Designing a nanobody against a type VI secretion protein

The site on this type VI secretion protein is made of loops that mix aliphatic and aromatic side chains with a few polar groups. The chemical problem is to cover an uneven, largely greasy surface without burying those polar groups, or the loop backbone, where they have no partner.

Target sequence: MGSPVSLKGHMHVCPKVDPGPRPHIGGPVISTQQSFVTVDGIPIATVGDTCICTGVPTNDGIASGSTIANINGKSIARQGDPCDHGGKLTQGVPWLTFE

Starting nanobody: QVQLVESGGGLVQPGGSLRLSCAASGFTISSYSMAWFRQAPGKEREGVSWLNGSDGSTTYVDSVKDRFTISRHNANNTVYLQMNMLKPEDTAIYYCAASQIFAPYAPEKIYQYWGQGTQVTVSS

Predicted structure:
């Protein structure tokens, strides 16, 4: 059973806290490397796409994704896939899943 | 303008063979995931065979494995489905489809472009 595909605008959570303290919190996927392959007009996210951390000026990235599905050689990102700061994507399209 | 045009369907006896062609225009098949789907009367459209246009790898649904072969000819921008040892259960409209998503056994929902279909009828 695969995991739901994540899109631009889907949220990630980020557990990281910078000194101060400054929690990263998390936020949506804000930039995708491609805009042509979409679900309902919204681009599919892939590994290396940018997520905002609303608590800090530094962006997060999608670290890994599907082992079998890709767009232009970049793995499709899914709900539950890890982000570079140690968090994960929390949303996906429930009817479109990949391992 | 993207276009997929299937051909090669027809009426054939059980045990016979047909070769389907899918001529693509408006994109290069080596940059796409190509697939054949089929829809039998009263049934949902189902995947048959998948070809990764970039590396040439192929997959098949179990019911056609060892009988059907998907292939391509990049110079003609055409995908083929060689169908051998045909059975009445293979009777369907066969569709060629293309997607920029590369996944084996990919469901029809991810395919961006579709042909109009070609009828294959296997009957004695």
């Amino acid at each position: 059973m695969g995991s739901p595909v994540s899109l631009k605008g889907h949220m990630h959570v980020c557990p990281k806290v910078d000194p101060g303290p400054r929690p990263h919190i998390g936020g949506p996927v804000i930039s995708t490397q491609q805009s042509f392959v979409t679900v309902d007009g919204i681009p599919i996210a892939t590994v290396g796409d940018t997520c905002i951390c609303t608590g800090v000026p530094t962006n997060d990235g999608i670290a890994s994704g599907s082992t079998i599905a890709n767009i232009n050689g970049k793995s499709i990102a899914r709900q539950g896939d890890p982000c570079d700061h140690g968090g994960k994507l929390t949303q996906g399209v429930p009817w479109l899943t990949f391992e | 303008q993207v276009q997929l045009v299937e051909s090669g369907g027809g009426l054939v006896q059980p045990g016979g063979s047909l070769r389907l062609s899918c001529a693509a225009s408006g994109f290069t098949i080596s940059s796409y995931s190509m697939a054949w789907f089929r829809q039998a009367p009263g049934k949902e459209r189902e995947g048959v065979s998948w070809l990764n246009g970039s590396d040439g790898s192929t997959t098949y649904v179990d019911s056609v494995k060892d009988r059907f072969t998907i292939s391509r000819h990049n110079a003609n921008n055409t995908v083929y489905l060689q169908m051998n040892m045909l059975k009445p259960e293979d009777t369907a409209i066969y569709y060629c489809a293309a997607s920029q998503i590369f996944a084996p056994y990919a469901p029809e929902k991810i395919y961006q472009y579709w042909g109009q279909g070609t009828q294959v009828t296997v009957s004695s």

All structures and binding effects described here are computed predictions, not measurements. Numbering is sequential along each chain and follows no antibody scheme.

The starting nanobody meets the target through CDR3, its third binding loop. Each variant is made from and compared with the template, the best design so far.

1. Binder alanine 103, which rests against target Ala69 and Phe98, is changed to proline. The variant scores far below the template. No reliable pose emerges to explain this, though proline restricts the backbone and removes its amide hydrogen, which the loop may not tolerate here.

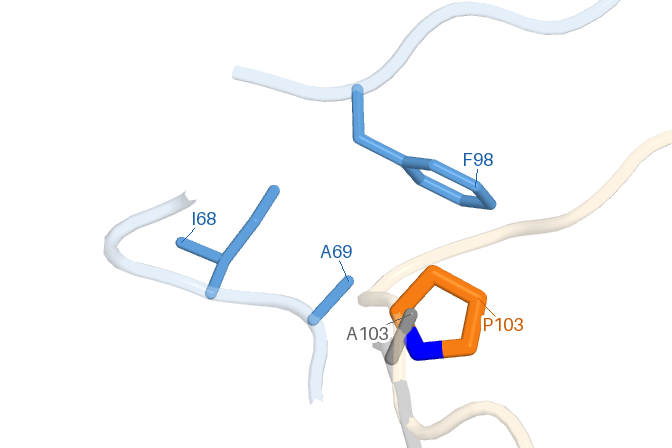
Alanine 103 to proline beside target Ile68, Ala69 and Phe98, with the old side chain gray, the new one orange and target residues blue. The close-ups each come from a single predicted structure, whose polar contacts are dashed; the text follows the consensus of the predictions, so the two can differ.

2. Proline 107 to methionine replaces a binder residue that only grazes target Phe98. The mutation is predicted to weaken binding. The methionine cannot be placed with confidence, but since the proline makes so little contact, its value may lie in shaping the loop.

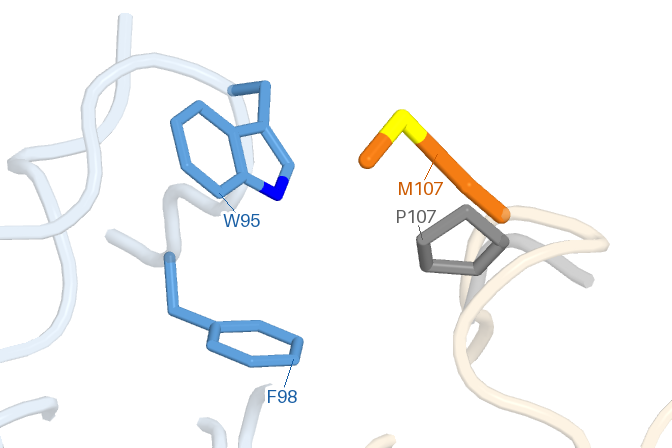
Proline 107 to methionine, with target Trp95 and Phe98.

3. Binder alanine 103 to leucine puts a larger hydrocarbon where the methyl meets target Ala69 and Phe98. This variant is predicted to bind much more weakly. Its pose is uncertain, so crowding is only a plausible explanation.

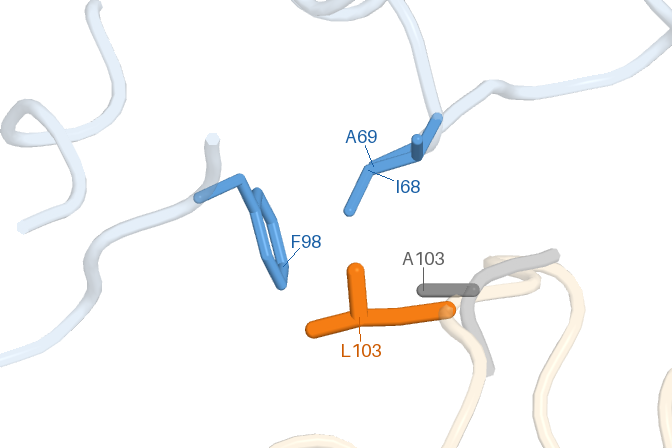
Alanine 103 to leucine, with target Ile68, Ala69 and Phe98.

4. Binder proline 104, lying against target Ile68, is mutated to valine. The result scores below the template and has no dependable pose. Valine is similar in size and also nonpolar, which suggests that the proline ring itself matters.

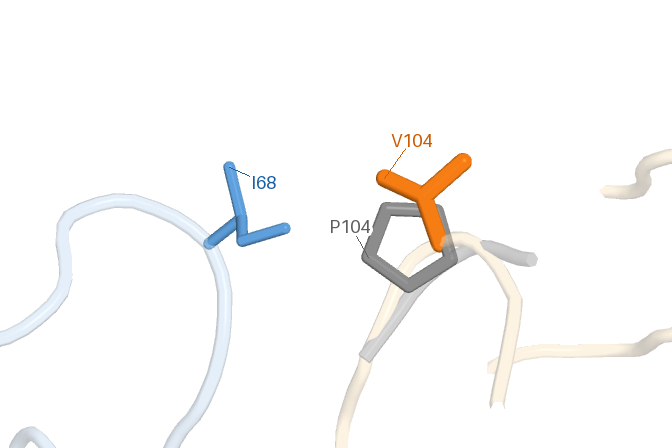
Proline 104 to valine, next to target Ile68.

5. Tyrosine 105 to lysine alters a binder position with no consistent target contact. The variant scores above the template and replaces it. Lysine finds no steady partner either, so the contacts do not explain the gain. A charged, flexible chain may simply suit a water-facing position better than a ring.

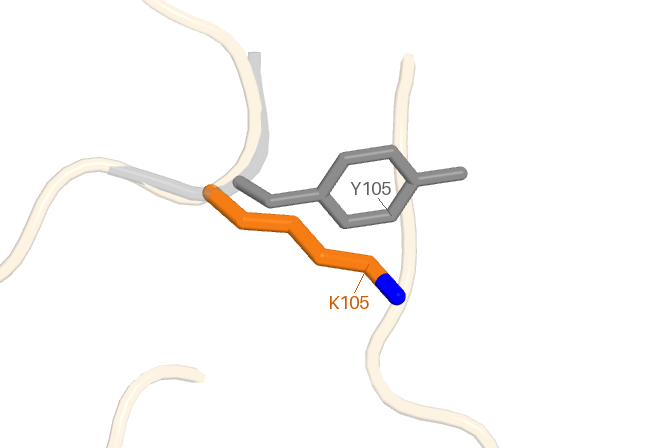
Tyrosine 105 to lysine, with no target residue near enough to draw.

6. Binder phenylalanine 102, whose backbone hydrogen-bonds to that of target Asn70, is changed to methionine. Predicted binding strengthens greatly, and the mutation is carried forward. Met102 keeps the hydrogen bond and also lies against Asn70. Further along, binder Pro107 reaches target Leu96, and binder Lys109 forms a salt bridge with target Asp40. The flexible chain probably fits where the rigid ring cannot, letting the whole loop settle.

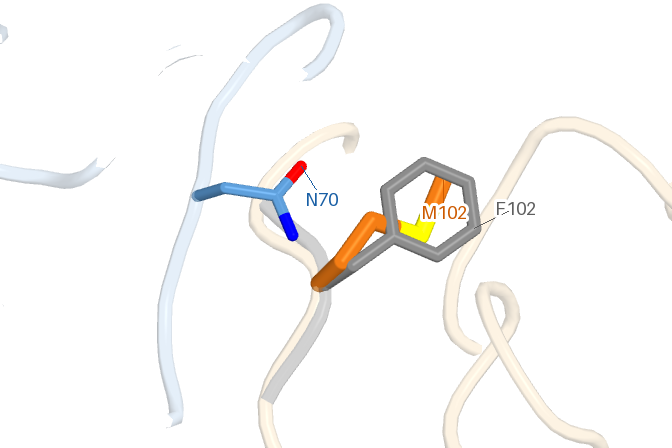
Phenylalanine 102 to methionine, beside target Asn70.

7. Isoleucine 101 to leucine moves a branch point in the binder side chain that sits among target Val37, Ile71, Ile76 and Phe98. The variant is predicted to bind more tightly and becomes the template. Leu101 gives up Val37 but keeps the others, while binder Gln112 gains a hydrogen bond to the backbone of target Phe36. As the two side chains are isomers, shape is the likely cause.

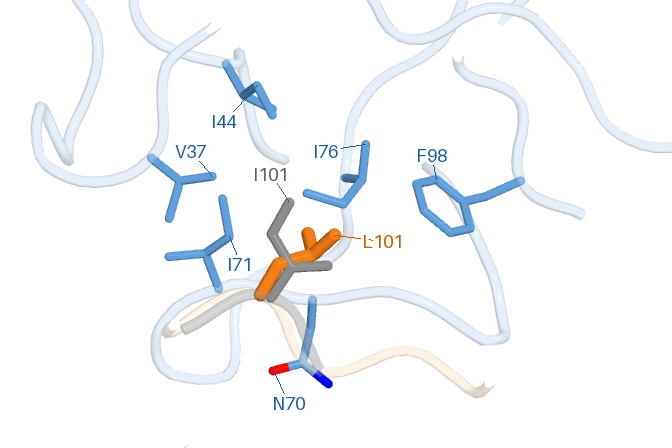
Isoleucine 101 to leucine, among target Val37, Ile44, Asn70, Ile71, Ile76 and Phe98.

8. Binder isoleucine 110, in contact with target Leu96, is mutated to tryptophan. This scores far below the template. The indole keeps Leu96, reaches target Val37 and Ile44, and hydrogen-bonds to the backbone of target Thr38. Binder Gln100 also gains a backbone bond with target Asn72, but binder Leu101 leaves target Phe98, and binder Pro107 leaves target Trp95 and Leu96. The large ring seems to make its contacts by shifting the loop out of a better fit.

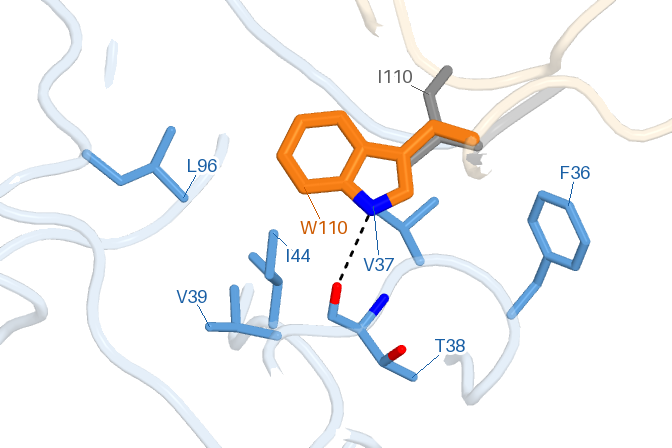
Isoleucine 110 to tryptophan, with the old binder laid onto the new pose near target Val37, Thr38, Ile44 and Leu96.

9. Lysine 109 to phenylalanine changes the binder residue that pairs with target Asp40 and leans on target Trp95. Predicted binding is about unchanged, and the template keeps lysine. The ring meets target Val39, Trp95 and Leu96, so added hydrophobic contact may offset the lost salt bridge.

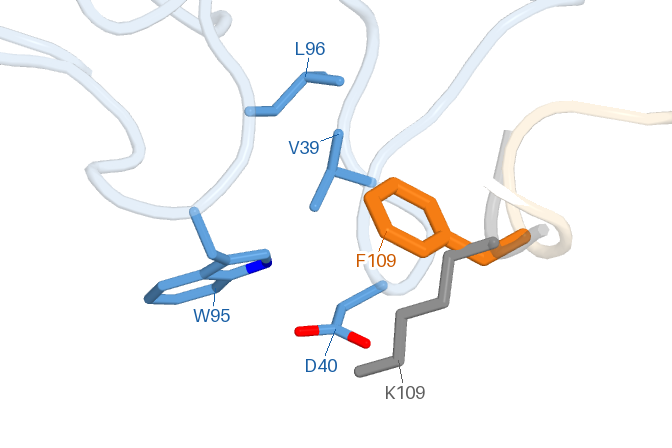
Lysine 109 to phenylalanine, with target Val39, Asp40, Trp95 and Leu96.

10. Binder alanine 106, which just brushes target Phe98, is changed to valine. The variant scores about level with the template and is not adopted. Valine makes no lasting target contact, consistent with a position at the margin of the interface.

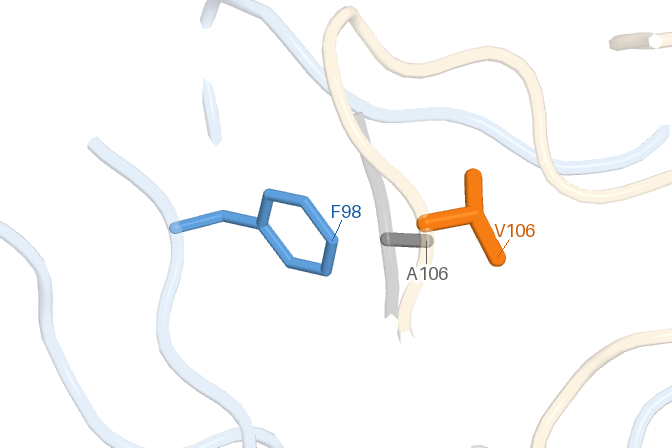
Alanine 106 to valine, near target Phe98.

11. Alanine 103 to phenylalanine sets an aromatic ring where the binder touches target Ala69 and Phe98. The mutation is predicted to weaken binding sharply. The ring retains both neighbours and adds target Ile68, but binder Pro104 loses Ile68 and binder Leu101 loses target Ile71. Together with the proline and leucine variants, this suggests room for little more than a methyl.

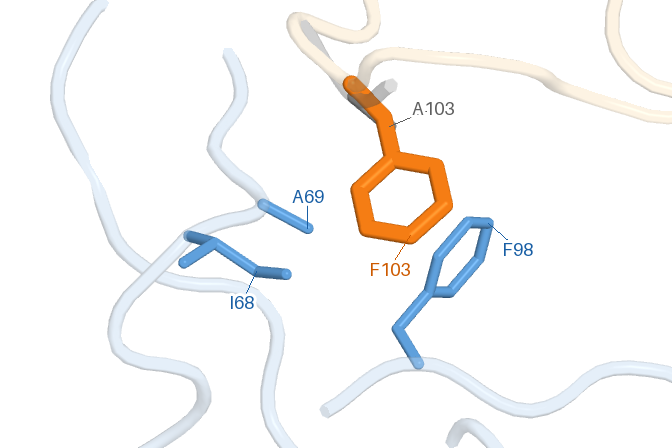
Alanine 103 to phenylalanine, with target Ile68, Ala69 and Phe98.

12. Binder methionine 102, which engages target Asn70 through both backbone and side chain, is mutated to valine. The variant is predicted to bind more weakly. The backbone hydrogen bond survives but the packing on Asn70 goes, probably because valine is short and branches close to the main chain.

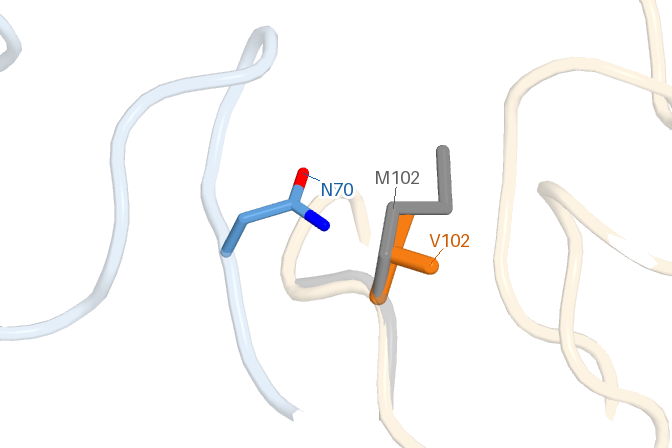
Methionine 102 to valine, beside target Asn70.

13. Binder isoleucine 110 to arginine brings a charge to the contact with target Leu96. It scores far below the template. Arginine touches target Val39 and Leu96 and hydrogen-bonds to the backbone of target Thr38, while binder Leu101 loses target Ile71, and binder Pro107 and Lys109 lose target Trp95. As with tryptophan, a longer side chain appears to unseat its neighbours.

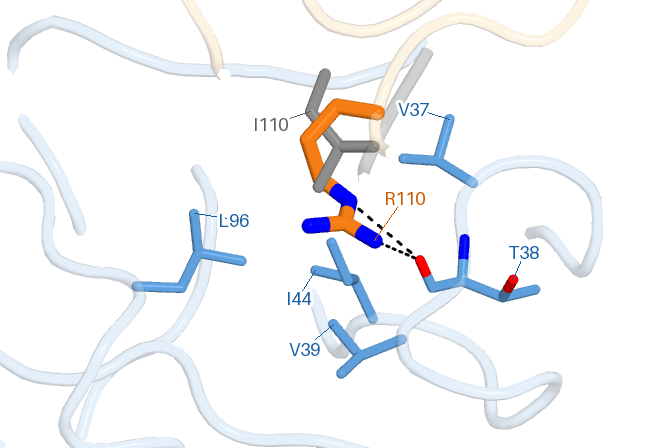
Isoleucine 110 to arginine, among target Val37, Thr38, Val39, Ile44 and Leu96.

14. Binder lysine 105, now in glancing contact with target Phe98, is changed to phenylalanine. Predicted binding weakens. The ring finds no steady partner on the target, much like the original tyrosine, supporting the idea that lysine suits this position because it is better solvated.

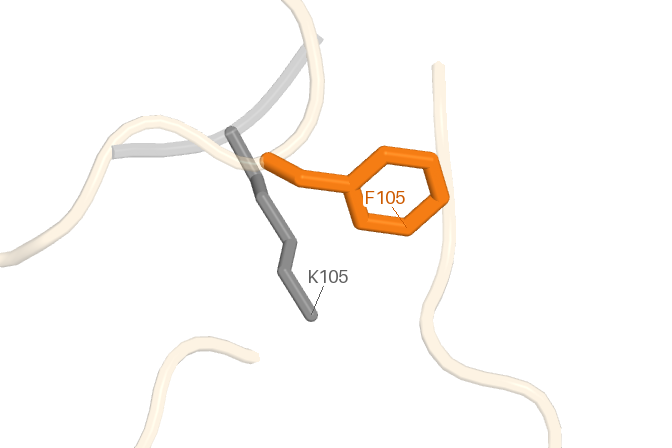
Lysine 105 to phenylalanine, with no target residue close enough to show.

15. Proline 107 to arginine replaces a binder ring that now rests on target Trp95 and Leu96. The variant scores below the template. Arginine stays against Trp95 and hydrogen-bonds to its backbone, but loses Leu96. Given the earlier methionine result, the compact, stiff proline seems preferable to a long, mobile chain.

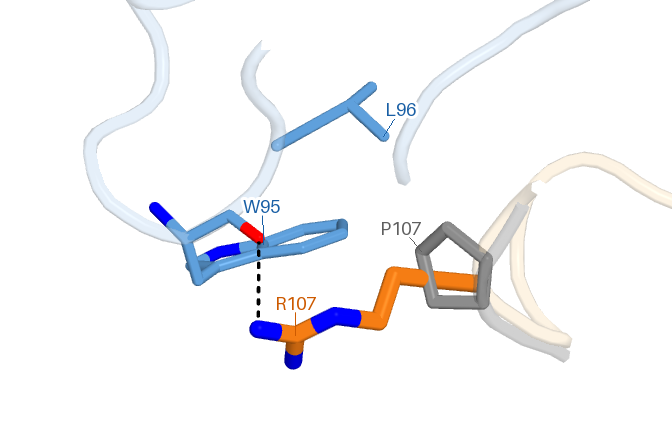
Proline 107 to arginine, with target Trp95 and Leu96.

16. Binder proline 104, still against target Ile68, is mutated to tryptophan. Much weaker binding is predicted. For all its size, the indole hardly reaches Ile68. Like valine, it probably sacrifices a backbone turn that proline supports, and its bulk may add to the cost.

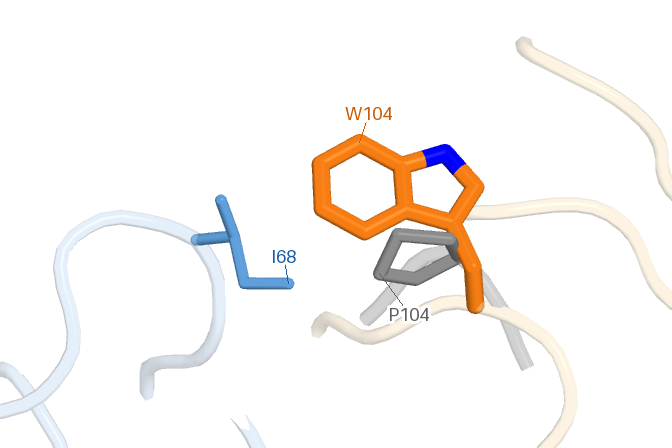
Proline 104 to tryptophan, next to target Ile68.

17. Methionine 102 to glutamine makes the binder side chain on target Asn70 polar at a similar length. The variant scores about the same as the template, which retains methionine. The backbone bond persists and the side-chain packing is lost, while binder Ser54 gains a hydrogen bond to Asn70. Set beside phenylalanine and valine, this suggests that length and flexibility matter more here than hydrophobicity.

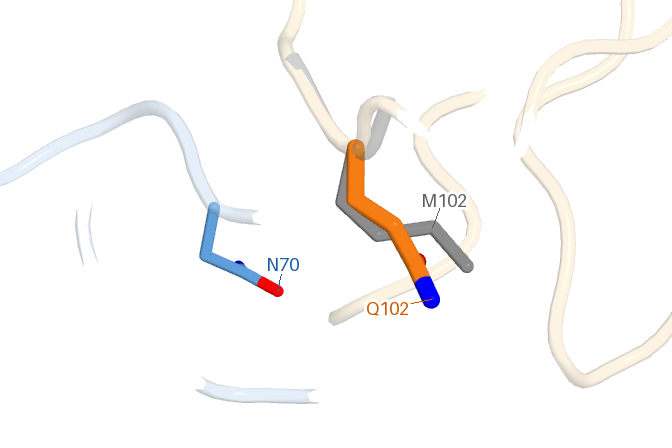
Methionine 102 to glutamine, beside target Asn70.

18. Binder glutamine 112, hydrogen-bonded to the backbone of target Phe36, is changed to leucine. Predicted binding hardly moves, and the template stands. Leucine has no regular target contact, so the lost bond probably contributes little, perhaps because water can replace it.

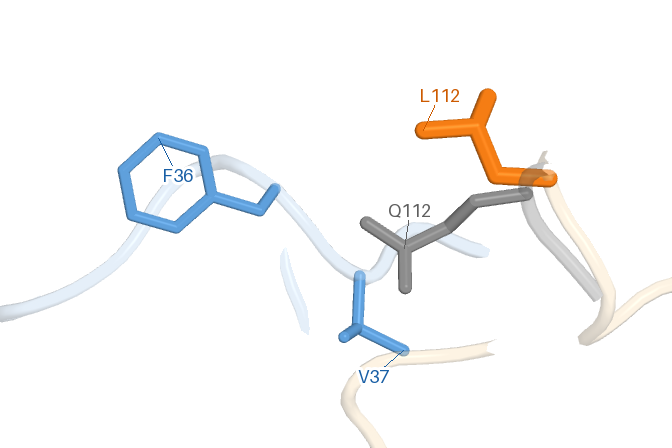
Glutamine 112 to leucine, near target Phe36 and Val37.

The best design carries tyrosine 105 to lysine, phenylalanine 102 to methionine and isoleucine 101 to leucine. It scores far above the starting nanobody, and its interface is modelled with confidence.

Final nanobody: QVQLVESGGGLVQPGGSLRLSCAASGFTISSYSMAWFRQAPGKEREGVSWLNGSDGSTTYVDSVKDRFTISRHNANNTVYLQMNMLKPEDTAIYYCAASQLMAPKAPEKIYQYWGQGTQVTVSS

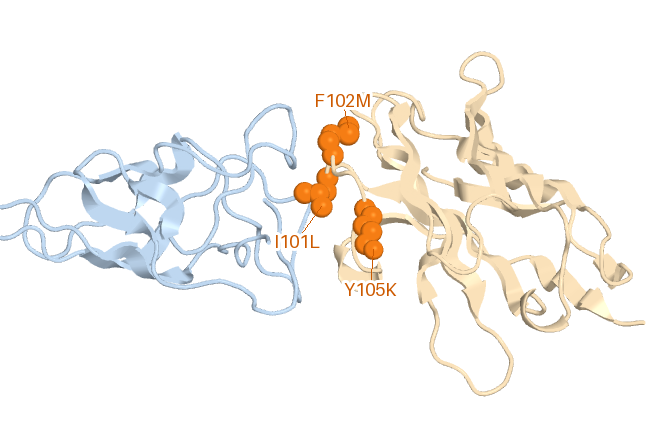
The final complex, with the target pale blue, the binder pale orange and side chains that differ from the start as orange spheres.

Against this target, the predictions favor a closely fitted CDR3 with modest hydrophobic side chains. Leucine suits binder position 101, against target Ile71, Ile76 and Phe98. Position 102 pairs its backbone with target Asn70 and does best with a long, flexible residue such as methionine or glutamine. Alanine is favored at 103, against target Ala69 and Phe98, and isoleucine at 110, on target Leu96. Prolines are preferred at 104, on target Ile68, and at 107, on target Trp95 and Leu96.

There is more freedom at binder position 109, where a salt bridge to target Asp40 and aromatic packing serve about equally, and the substitutions tried at 106 and 112 make little difference. The predictions argue against aromatic rings at binder positions 102 and 105, valine at 102, replacing either proline, and above all enlarging 103 or 110, where new local contacts tend to come at the expense of the rest of the loop.